The target was 5-carboxymethyl-2-hydroxymuconate isomerase from Vibrionaceae.

Target sequence: MPNLVMEYSDALEGRLNIHSVLQDMHQIMIDSELFECNSIRSRTLRTHLWLIGESEDQHNFIHVSIELLEGRNNEQKKALSESIFQLLVDQASWVGSLSVNVREMDKECFHKQCNL

Starting antibody Fv, numbered sequentially along each chain: VH: QVQLQQSDAELVKPGASVKISCKASGYDFEFSIIHWVKQKPEQGLEWIGYIWIAFDVFKYNEKFKGKATLTADKSSSTAYMQLNSLTSEDSAVYFCKMATSIYWGQGTTLTVSS VL: DIVMTQSQKFMSTSLGNRVSVTCKASQNIYERIAWFQQKPGQSPKTLIYSAYIRVSGVPDRFTGSGSGTDFTLTINNVQSEDLAEYFCQQDNISPQTFGGGTKLEIK

Computed backbone of the complex, before any changes:
């Protein structure tokens, strides 16, 4: 079960279509065919207060974290992170800080219930 | 700086096959999605499908399953669309484009003639 | 499939005027709509995506608005180079679908 979380500085609202960006990232997760479609969870975290490097200029950020169960190889994880990053570059290259990270979850430590 | 260069116009006979190319430059081809679109003057624009090389994923509009076959070559940064069993209904301009990008290829005119 | 309807196929206006090109989706597409400009003999050019996000380099006299099913491309202070056909496109539900187009003529 993958979790995608898009953290962003709230000053981006209106300058980016946050919902559409999330939908695009969610579709990338689906189209990767690495996951069962109903297992994919994507959400945003709106950040009101943030600091980036030296605080003299107000910069914005987007940070995407993807958690997935172990079992994917490094090429698959790299392709996923690079594809998400390319989407961010295409739509938000003017944003001061863009980053994407993929992390594995331990199967023995993961539990879920789905009533969809 | 991103460019999508398509192959030249084609004149072909009914029943033949054709392979249209779309070469990308100035972009990370592997991690982007390439879409294909058909345009006929009186019938507007139709989405054919896309290819995503990084995951070996292909998606087709149901109308074009069996008609179109999408492939790509990472080493040349080139996407391909093969159209099979051509009829006059396949005469159109075909575009490639990036999924989330403003970049369209210049178009490839296909004429299927007697 | 989602039907995208551009009810006006032709529009005529004068330089400096404001025009609005409309597009209606057969069901909710949130803000998953793009607007394209196509000049005669050329490939389409994306003007607006995600309903209101202007592509870099597109003049600010082009604006997009709407949500759900009803969408508008507004062209303020129309210029002679705006002679083109304008299409909407949704990508909320596969297959992606296009409006039938609106041809803008400048008197």
């Amino acid at each position: 079960m993958p979790n995608l979380v898009m953290e962003y500085s709230d000053a981006l609202e209106g300058r980016l279509n946050i919902h559409s960006v999330l939908q695009d990232m969610h579709q990338i997760m689906i189209d990767s065919e690495l996951f069962e479609c109903n297992s994919i969870r994507s959400r945003t975290l709106r950040t009101h207060l943030w600091l980036i490097g030296e605080s003299e200029d107000q910069h914005n950020f987007i940070h995407v974290s993807i958690e997935l169960l172990e079992g994917r190889n490094n090429e698959q994880k790299k392709a996923l992170s690079e594809s998400i990053f390319q989407l961010l570059v295409d739509q938000a290259s003017w944003v001061g800080s863009l980053s994407v990270n993929v992390r594995e979850m331990d199967k023995e430590c993961f539990h879920k219930q789905c009533n969809l | 700086q991103v460019q999508l260069q398509q192959s030249d116009a084609e004149l072909v006979k009914p029943g033949a096959s054709v392979k249209i190319s779309c070469k990308a430059s100035g972009y990370d081809f592997e991690f982007s999605i390439i879409h294909w679109v058909k345009q006929k003057p009186e019938q507007g624009l139709e989405w054919i499908g896309y290819i995503w090389i990084a995951f070996d994923v292909f998606k087709y509009n149901e109308k074009f399953k069996g008609k179109a076959t999408l492939t790509a070559d990472k080493s040349s940064s080139t996407a391909y669309m093969q159209l099979n069993s051509l009829t006059s209904e396949d005469s159109a301009v075909y575009f490639c484009k990036m999924a989330t990008s403003i970049y369209w290829g210049q178009g490839t005119t296909l004429t299927v003639s007697s | 499939d989602i039907v995208m309807t551009q009810s006006q196929k032709f529009m005529s206006t004068s330089l400096g005027n404001r025009v609005s090109v409309t597009c209606k989706a057969s069901q909710n597409i949130y803000e998953r709509i793009a607007w394209f400009q196509q000049k005669p003999g050329q490939s389409p050019k994306t003007l607006i995506y995600s309903a209101y996000i202007r592509v870099s380099g597109v003049p600010d006299r082009f604006t997009g608005s709407g949500s759900g099913t009803d969408f508008t491309l507004t062209i303020n202070n129309v210029q002679s180079e705006d002679l083109a056909e304008y299409f909407c496109q949704q990508d909320n539900i596969s297959p992606q679908t296009f409006g039938g187009g609106t041809k803008l003529e400048i008197k």

All structures and mutational effects described here were computed, and none was measured experimentally.

The first mutant combined VH A54M with VL Y52L, and predicted affinity decreased sharply from that of the starting design, which served as the reference. VH A54 had grazed target A79 and S83, while the VL Y52 ring had rested on target G14 and N17. The mutant could not be placed reliably on the target. Crowding by methionine and loss of the flat ring were both possible causes.

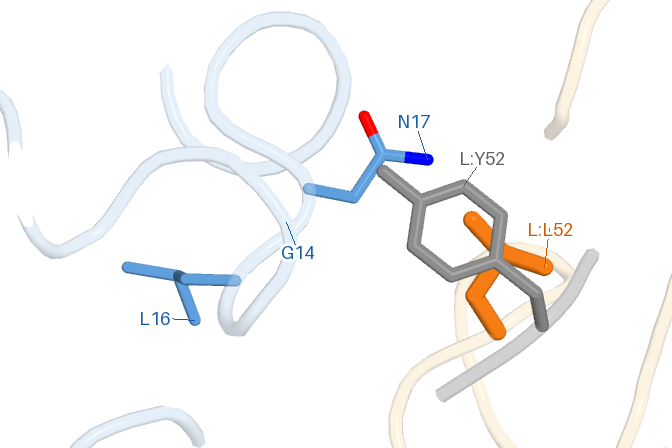
VL Y52L is shown with the old side chain in gray, the new one in orange and target G14, L16 and N17 in blue. The close-ups each come from a single predicted structure, whose polar contacts are dashed; the description keeps to bonds found in a majority of the models.

With VH S32L, A54M and F55L together, the modelled interface deteriorated severely. VH F55 had lain against target S32, L34, A79 and L80, a largely nonpolar patch, and VH S32 had just reached target Q86. No dependable pose emerged. A54M was common to both mutants so far, but it had not been separated from its partners.

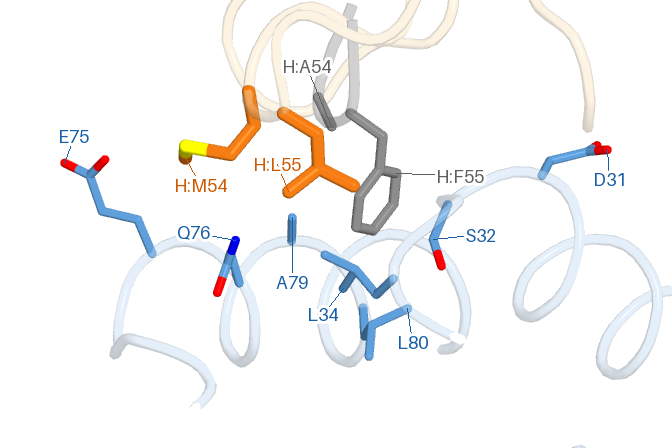
VH F55L and A54M are shown near target S32, L34, A79 and L80.

VH Y50T with VL S50T left predicted affinity about the same. Shortening VH Y50 removed its hydrogen bond to target D31. VL T50 kept the backbone hydrogen bond and packing with target N17 and added contact with target S20. Either the changes offset each other or neither mattered much, and the starting design remained the reference.

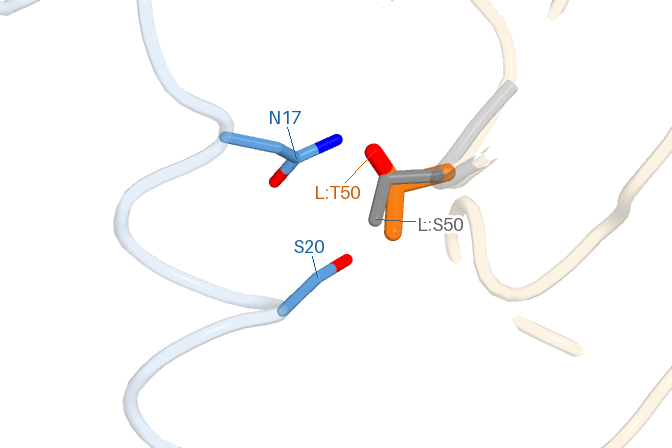
VL S50T is shown beside target N17 and S20.

The single mutation VH I33Y made the modelled interaction much stronger. Isoleucine at this CDR-H1 position had made no consistent target contact, whereas tyrosine lay against target D31 and hydrogen-bonded to it. Its longer reach and hydroxyl probably explained the gain, which came despite VH Y27 losing target Q86 and VH V57 losing target E33. This mutant became the reference.

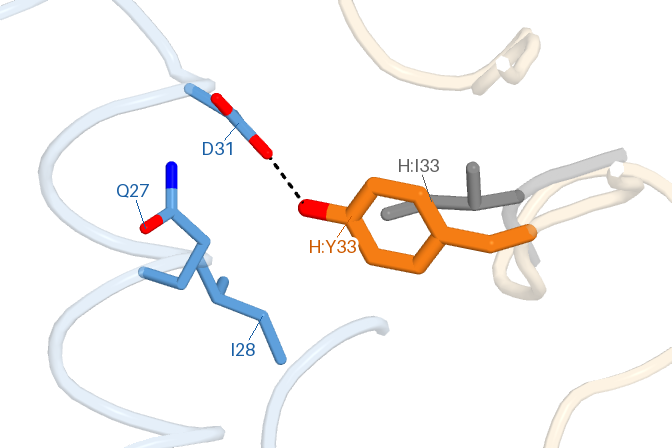
VH I33Y is shown with target Q27, I28 and D31.

On that background, VH F55Y and VL E31D caused a large decrease in predicted affinity. The mutant had no reliable pose from which to read contacts. Tyrosine may have pushed a hydroxyl into the nonpolar patch around target L34 and L80, or aspartate may have been too short to keep the hydrogen bond from VL E31 to target N17.

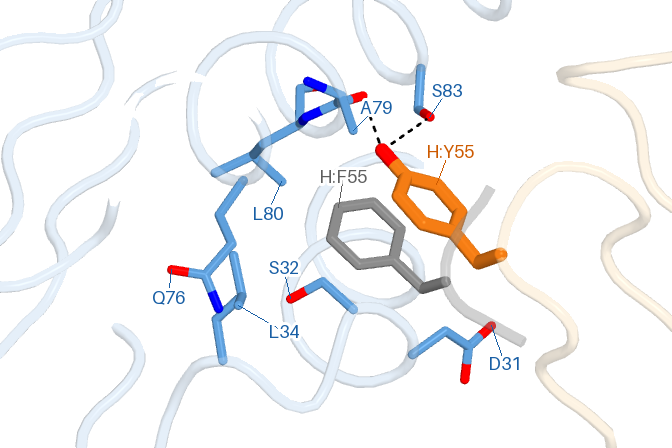
VH F55Y is shown among target S32, L34, A79 and L80.

VL E31I was tested alone, and the modelled interaction became far weaker. The isoleucine side chain could not replace the hydrogen bond between this CDR-L1 glutamate and target N17, and no convincing complex was obtained. The result suggested that a polar partner for N17 mattered here, and it left open whether VH F55Y had been harmful in the preceding pair.

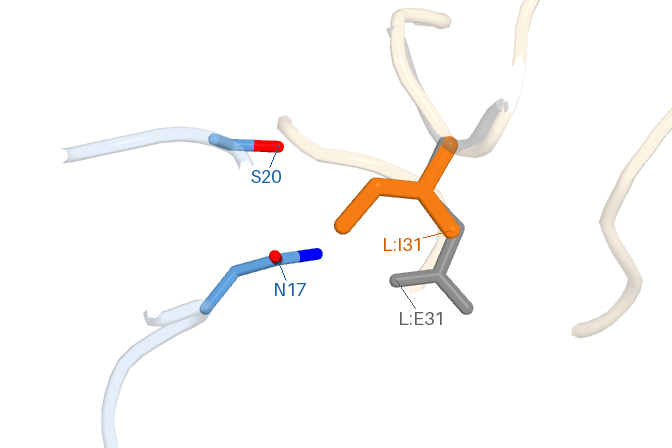
VL E31I is overlaid on the reference pose beside target N17 and S20.

Predicted affinity held roughly steady with VH F31Y. Phenylalanine in CDR-H1 had covered target A79, E82, S83 and Q86 along a helix, and tyrosine retained all but Q86. The shared ring seemed to do the work, with no evident benefit from the hydroxyl. The mutation was not kept.

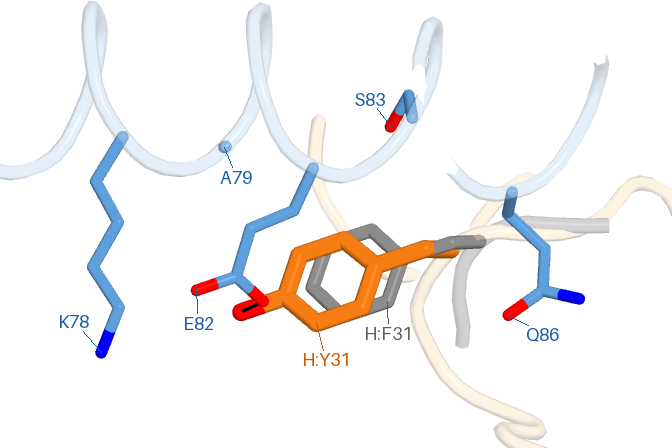
VH F31Y is shown against target A79, E82, S83 and Q86.

The next mutant carried VH K59Y with VL S50N and Y52N, and the modelled interface deteriorated greatly. VH Y59 lost the lysine's marginal contact with target Q27. VL N50 gained a hydrogen bond to target Q91 but lost the backbone bond to target N17, and VL N52 only brushed N17, where tyrosine had covered both it and target G14. VL E31 also lost its bond to N17, so disruption around that residue was a likely cause.

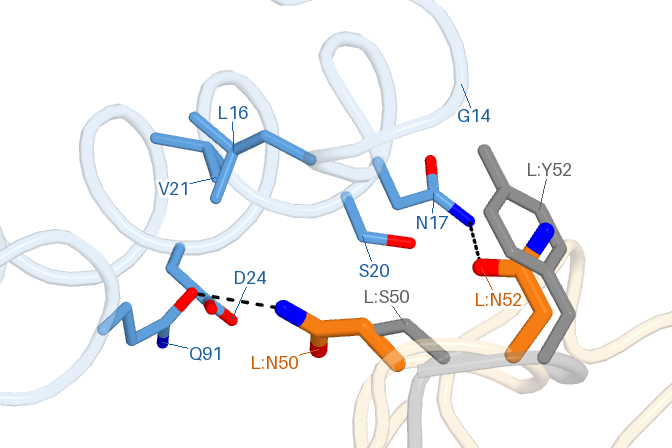
VL S50N and Y52N are shown with target G14, N17, S20 and Q91.

VH W52V together with F55V made the modelled interaction much weaker. In the reference, VH W52 had spanned target I28, D31, S32 and S83, next to the patch under VH F55. The mutant found no trustworthy placement. Two short valines probably could not fill the space occupied by these CDR-H2 rings, despite being hydrophobic.

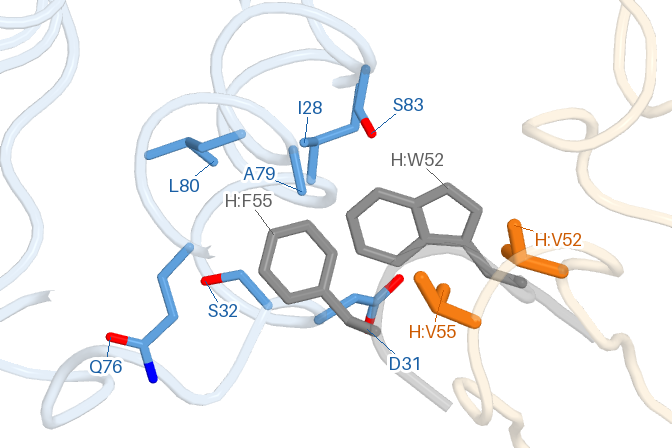
VH W52V and F55V are overlaid on the reference pose near target I28, D31, L80 and S83.

With VL S50E and N92Y, predicted affinity decreased. VL E50 preserved the contacts with target N17 and hydrogen-bonded to target Q91, but it also brought a negative charge close to target D24. VL Y92, like the asparagine, hardly reached target Q23. Charge repulsion may have outweighed the added contacts, including those of VH Y27 with target Q86 and D90.

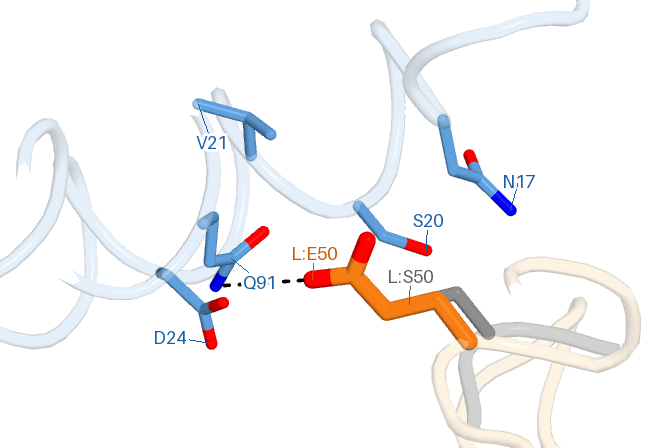
VL S50E is shown near target N17, S20, D24 and Q91.

VH W52F was paired with V57T, and the modelled interface improved. VH F52 kept only the tryptophan's contact with target S83. Where valine had simply rested on target D31, VH T57 hydrogen-bonded to its backbone and contacted target E33. VH Y27 also regained hydrogen bonds to target Q86 and D90, although VH F55 lost target L34. The added polar contacts plausibly helped, but neither mutation was isolated. Both entered the reference.

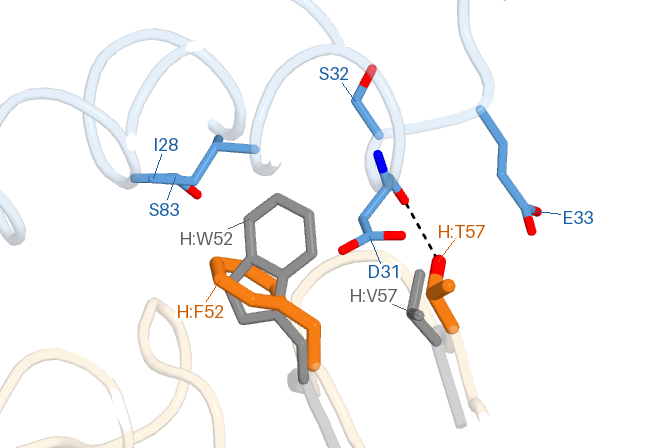
VH W52F and V57T are shown with target I28, D31, E33 and S83.

Combining VH Y50L with VL Y30H and Y52F left the modelled interaction essentially unchanged, and the reference stood. VH L50 gave up target D31, but VH K59 formed a salt bridge to it, perhaps in compensation. VL H30 touched target H19 more lightly than tyrosine had. VL F52 still covered target G14 and N17, suggesting that the ring mattered more there than the hydroxyl.

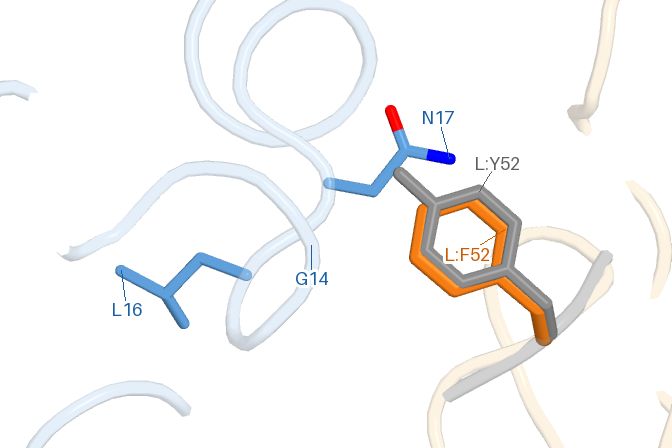
VL Y52F is shown beside target G14, L16 and N17.

For VH T100I with VL R32S, predicted affinity decreased steeply. VH I100 settled against target Q91, which threonine had only skimmed. VL R32 had formed a salt bridge with target D24, hydrogen-bonded to the backbone of target S20 and lain along target Q23; serine retained just a faint contact with Q23. Loss of the long, positive side chain was the likelier cause, though it was not tested alone.

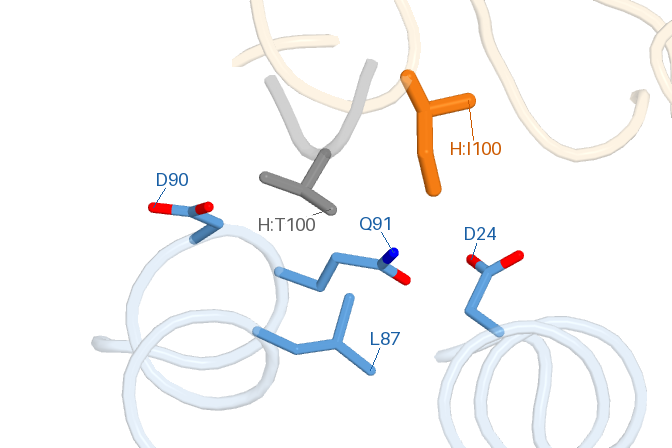
VH T100I is shown near target L87, D90 and Q91.

The reversion VH Y33I made little difference to predicted affinity. It removed the tyrosine's contacts with target Q27, I28 and D31, while VH F52 spread onto target I28, D31 and S32. Tyrosine had brought a large gain beside VH W52, so its value apparently depended on its neighbours, with F52 able to cover some of the same surface. The reference kept VH Y33.

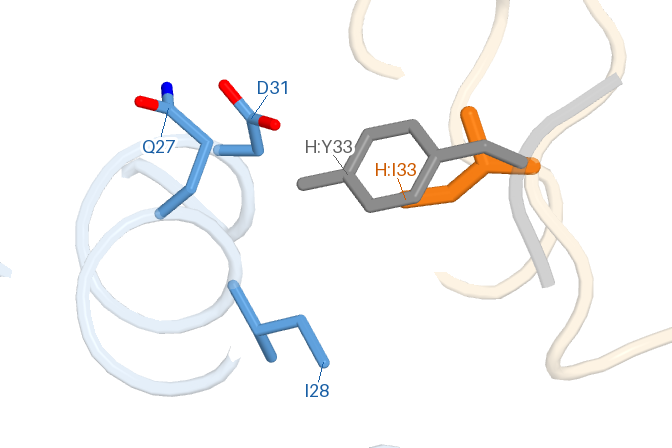
VH Y33I is shown with target Q27, I28 and D31.

After VH Y50Q, the modelled interaction was about as strong as before. Glutamine preserved the hydrogen bond to target D31 without the ring's packing, and VH K59 again formed a salt bridge to that aspartate. Elsewhere, VL D91 came close to the like-charged target D24. Together with the threonine and leucine mutants, this marked VH position 50 as tolerant. The reference was unchanged.

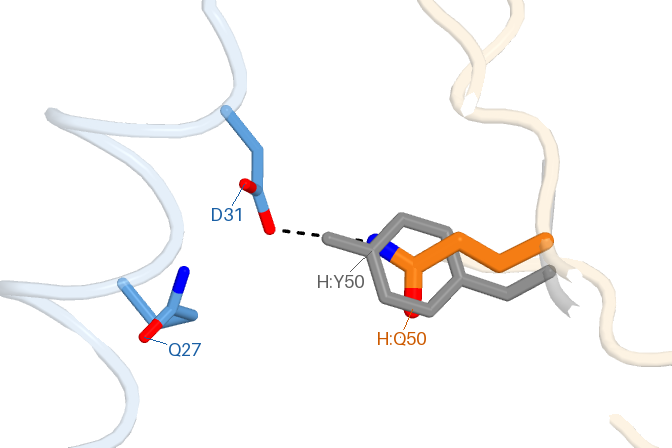
VH Y50Q is shown beside target Q27 and D31.

VH F58K, VH T100P and VL Y52W were introduced together, and predicted affinity increased. In CDR-H3, VH P100 sat against target L87 and D90, replacing threonine's glancing contacts with target D90 and Q91. The larger ring of VL W52 extended across the target loop from G14 to N17, adding R15 and L16. VH position 58 made no lasting target contact before or after. Broader packing probably accounted for the gain, although the individual contributions were unresolved. All three mutations were carried forward.

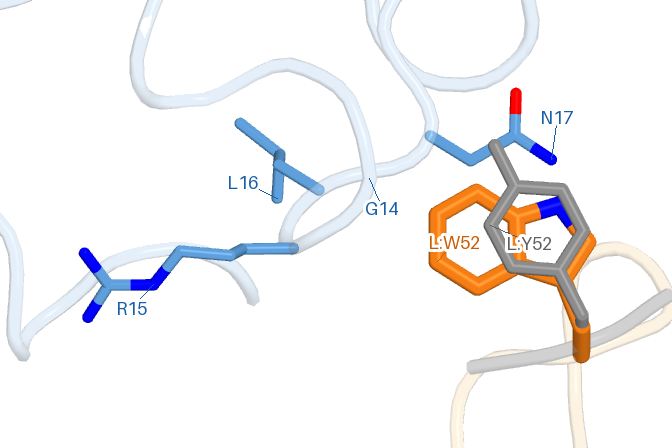
VL Y52W is shown along target G14, R15, L16 and N17.

With VH Y33Q, VH F55S and VL S50Y, the modelled interface deteriorated drastically. The VH mutations removed rings from target I28 and D31 and from the patch around target L34 and L80. The VL mutation put a bulky ring where serine had hydrogen-bonded to target N17 and S20. Lost packing and crowding were both plausible, but no credible pose was available to distinguish them.

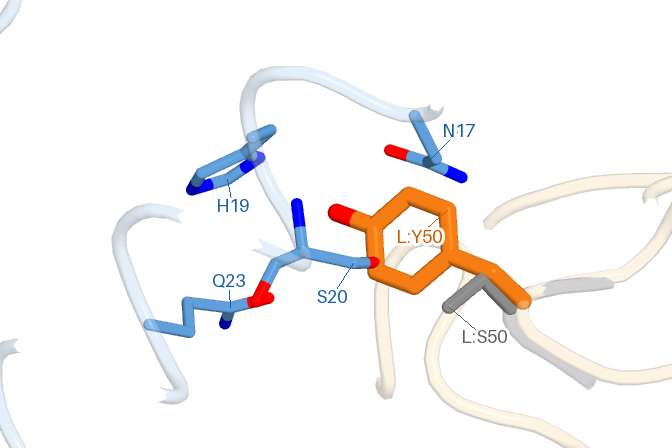
VL S50Y is overlaid on the reference pose near target N17, H19, S20 and Q23.

The best design overall carried VH I33Y, W52F, V57T, F58K and T100P with VL Y52W. Its interface was modelled with confidence, and its predicted affinity was far higher than that of the starting design.

Final sequence: VH: QVQLQQSDAELVKPGASVKISCKASGYDFEFSYIHWVKQKPEQGLEWIGYIFIAFDTKKYNEKFKGKATLTADKSSSTAYMQLNSLTSEDSAVYFCKMAPSIYWGQGTTLTVSS VL: DIVMTQSQKFMSTSLGNRVSVTCKASQNIYERIAWFQQKPGQSPKTLIYSAWIRVSGVPDRFTGSGSGTDFTLTINNVQSEDLAEYFCQQDNISPQTFGGGTKLEIK

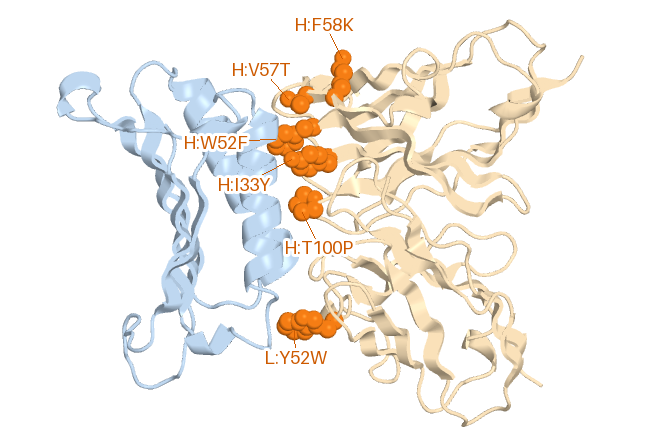
The final complex is shown with the target in pale blue, the binder in pale orange and the side chains that differ from the start as orange spheres.

On the VH side, the predictions favored aromatic rings against the target's helices: VH F31 along target A79 to Q86, VH F55 on the patch around target L34 and L80, and VH Y33 and F52 over target I28 and D31. They also favored hydrogen-bond partners for target D31, such as VH Y33 and T57, although no single partner appeared indispensable. VH Y27 supplied hydrogen bonds to target Q86 and D90, and a compact VH P100 packed against target L87 and D90.

On the VL side, the preferred design had a broad aromatic ring at position 52 over the target's G14 to N17 loop, glutamate at 31 and a small hydroxyl-bearing residue at 50 next to target N17, and arginine at 32 opposite target D24. The clearest change to avoid was isoleucine in place of VL E31. Mutants with several changes also argued against replacing VH F55 or VL R32, putting methionine at VH 54, removing the ring at VL 52, or placing an acidic or bulky side chain at VL 50.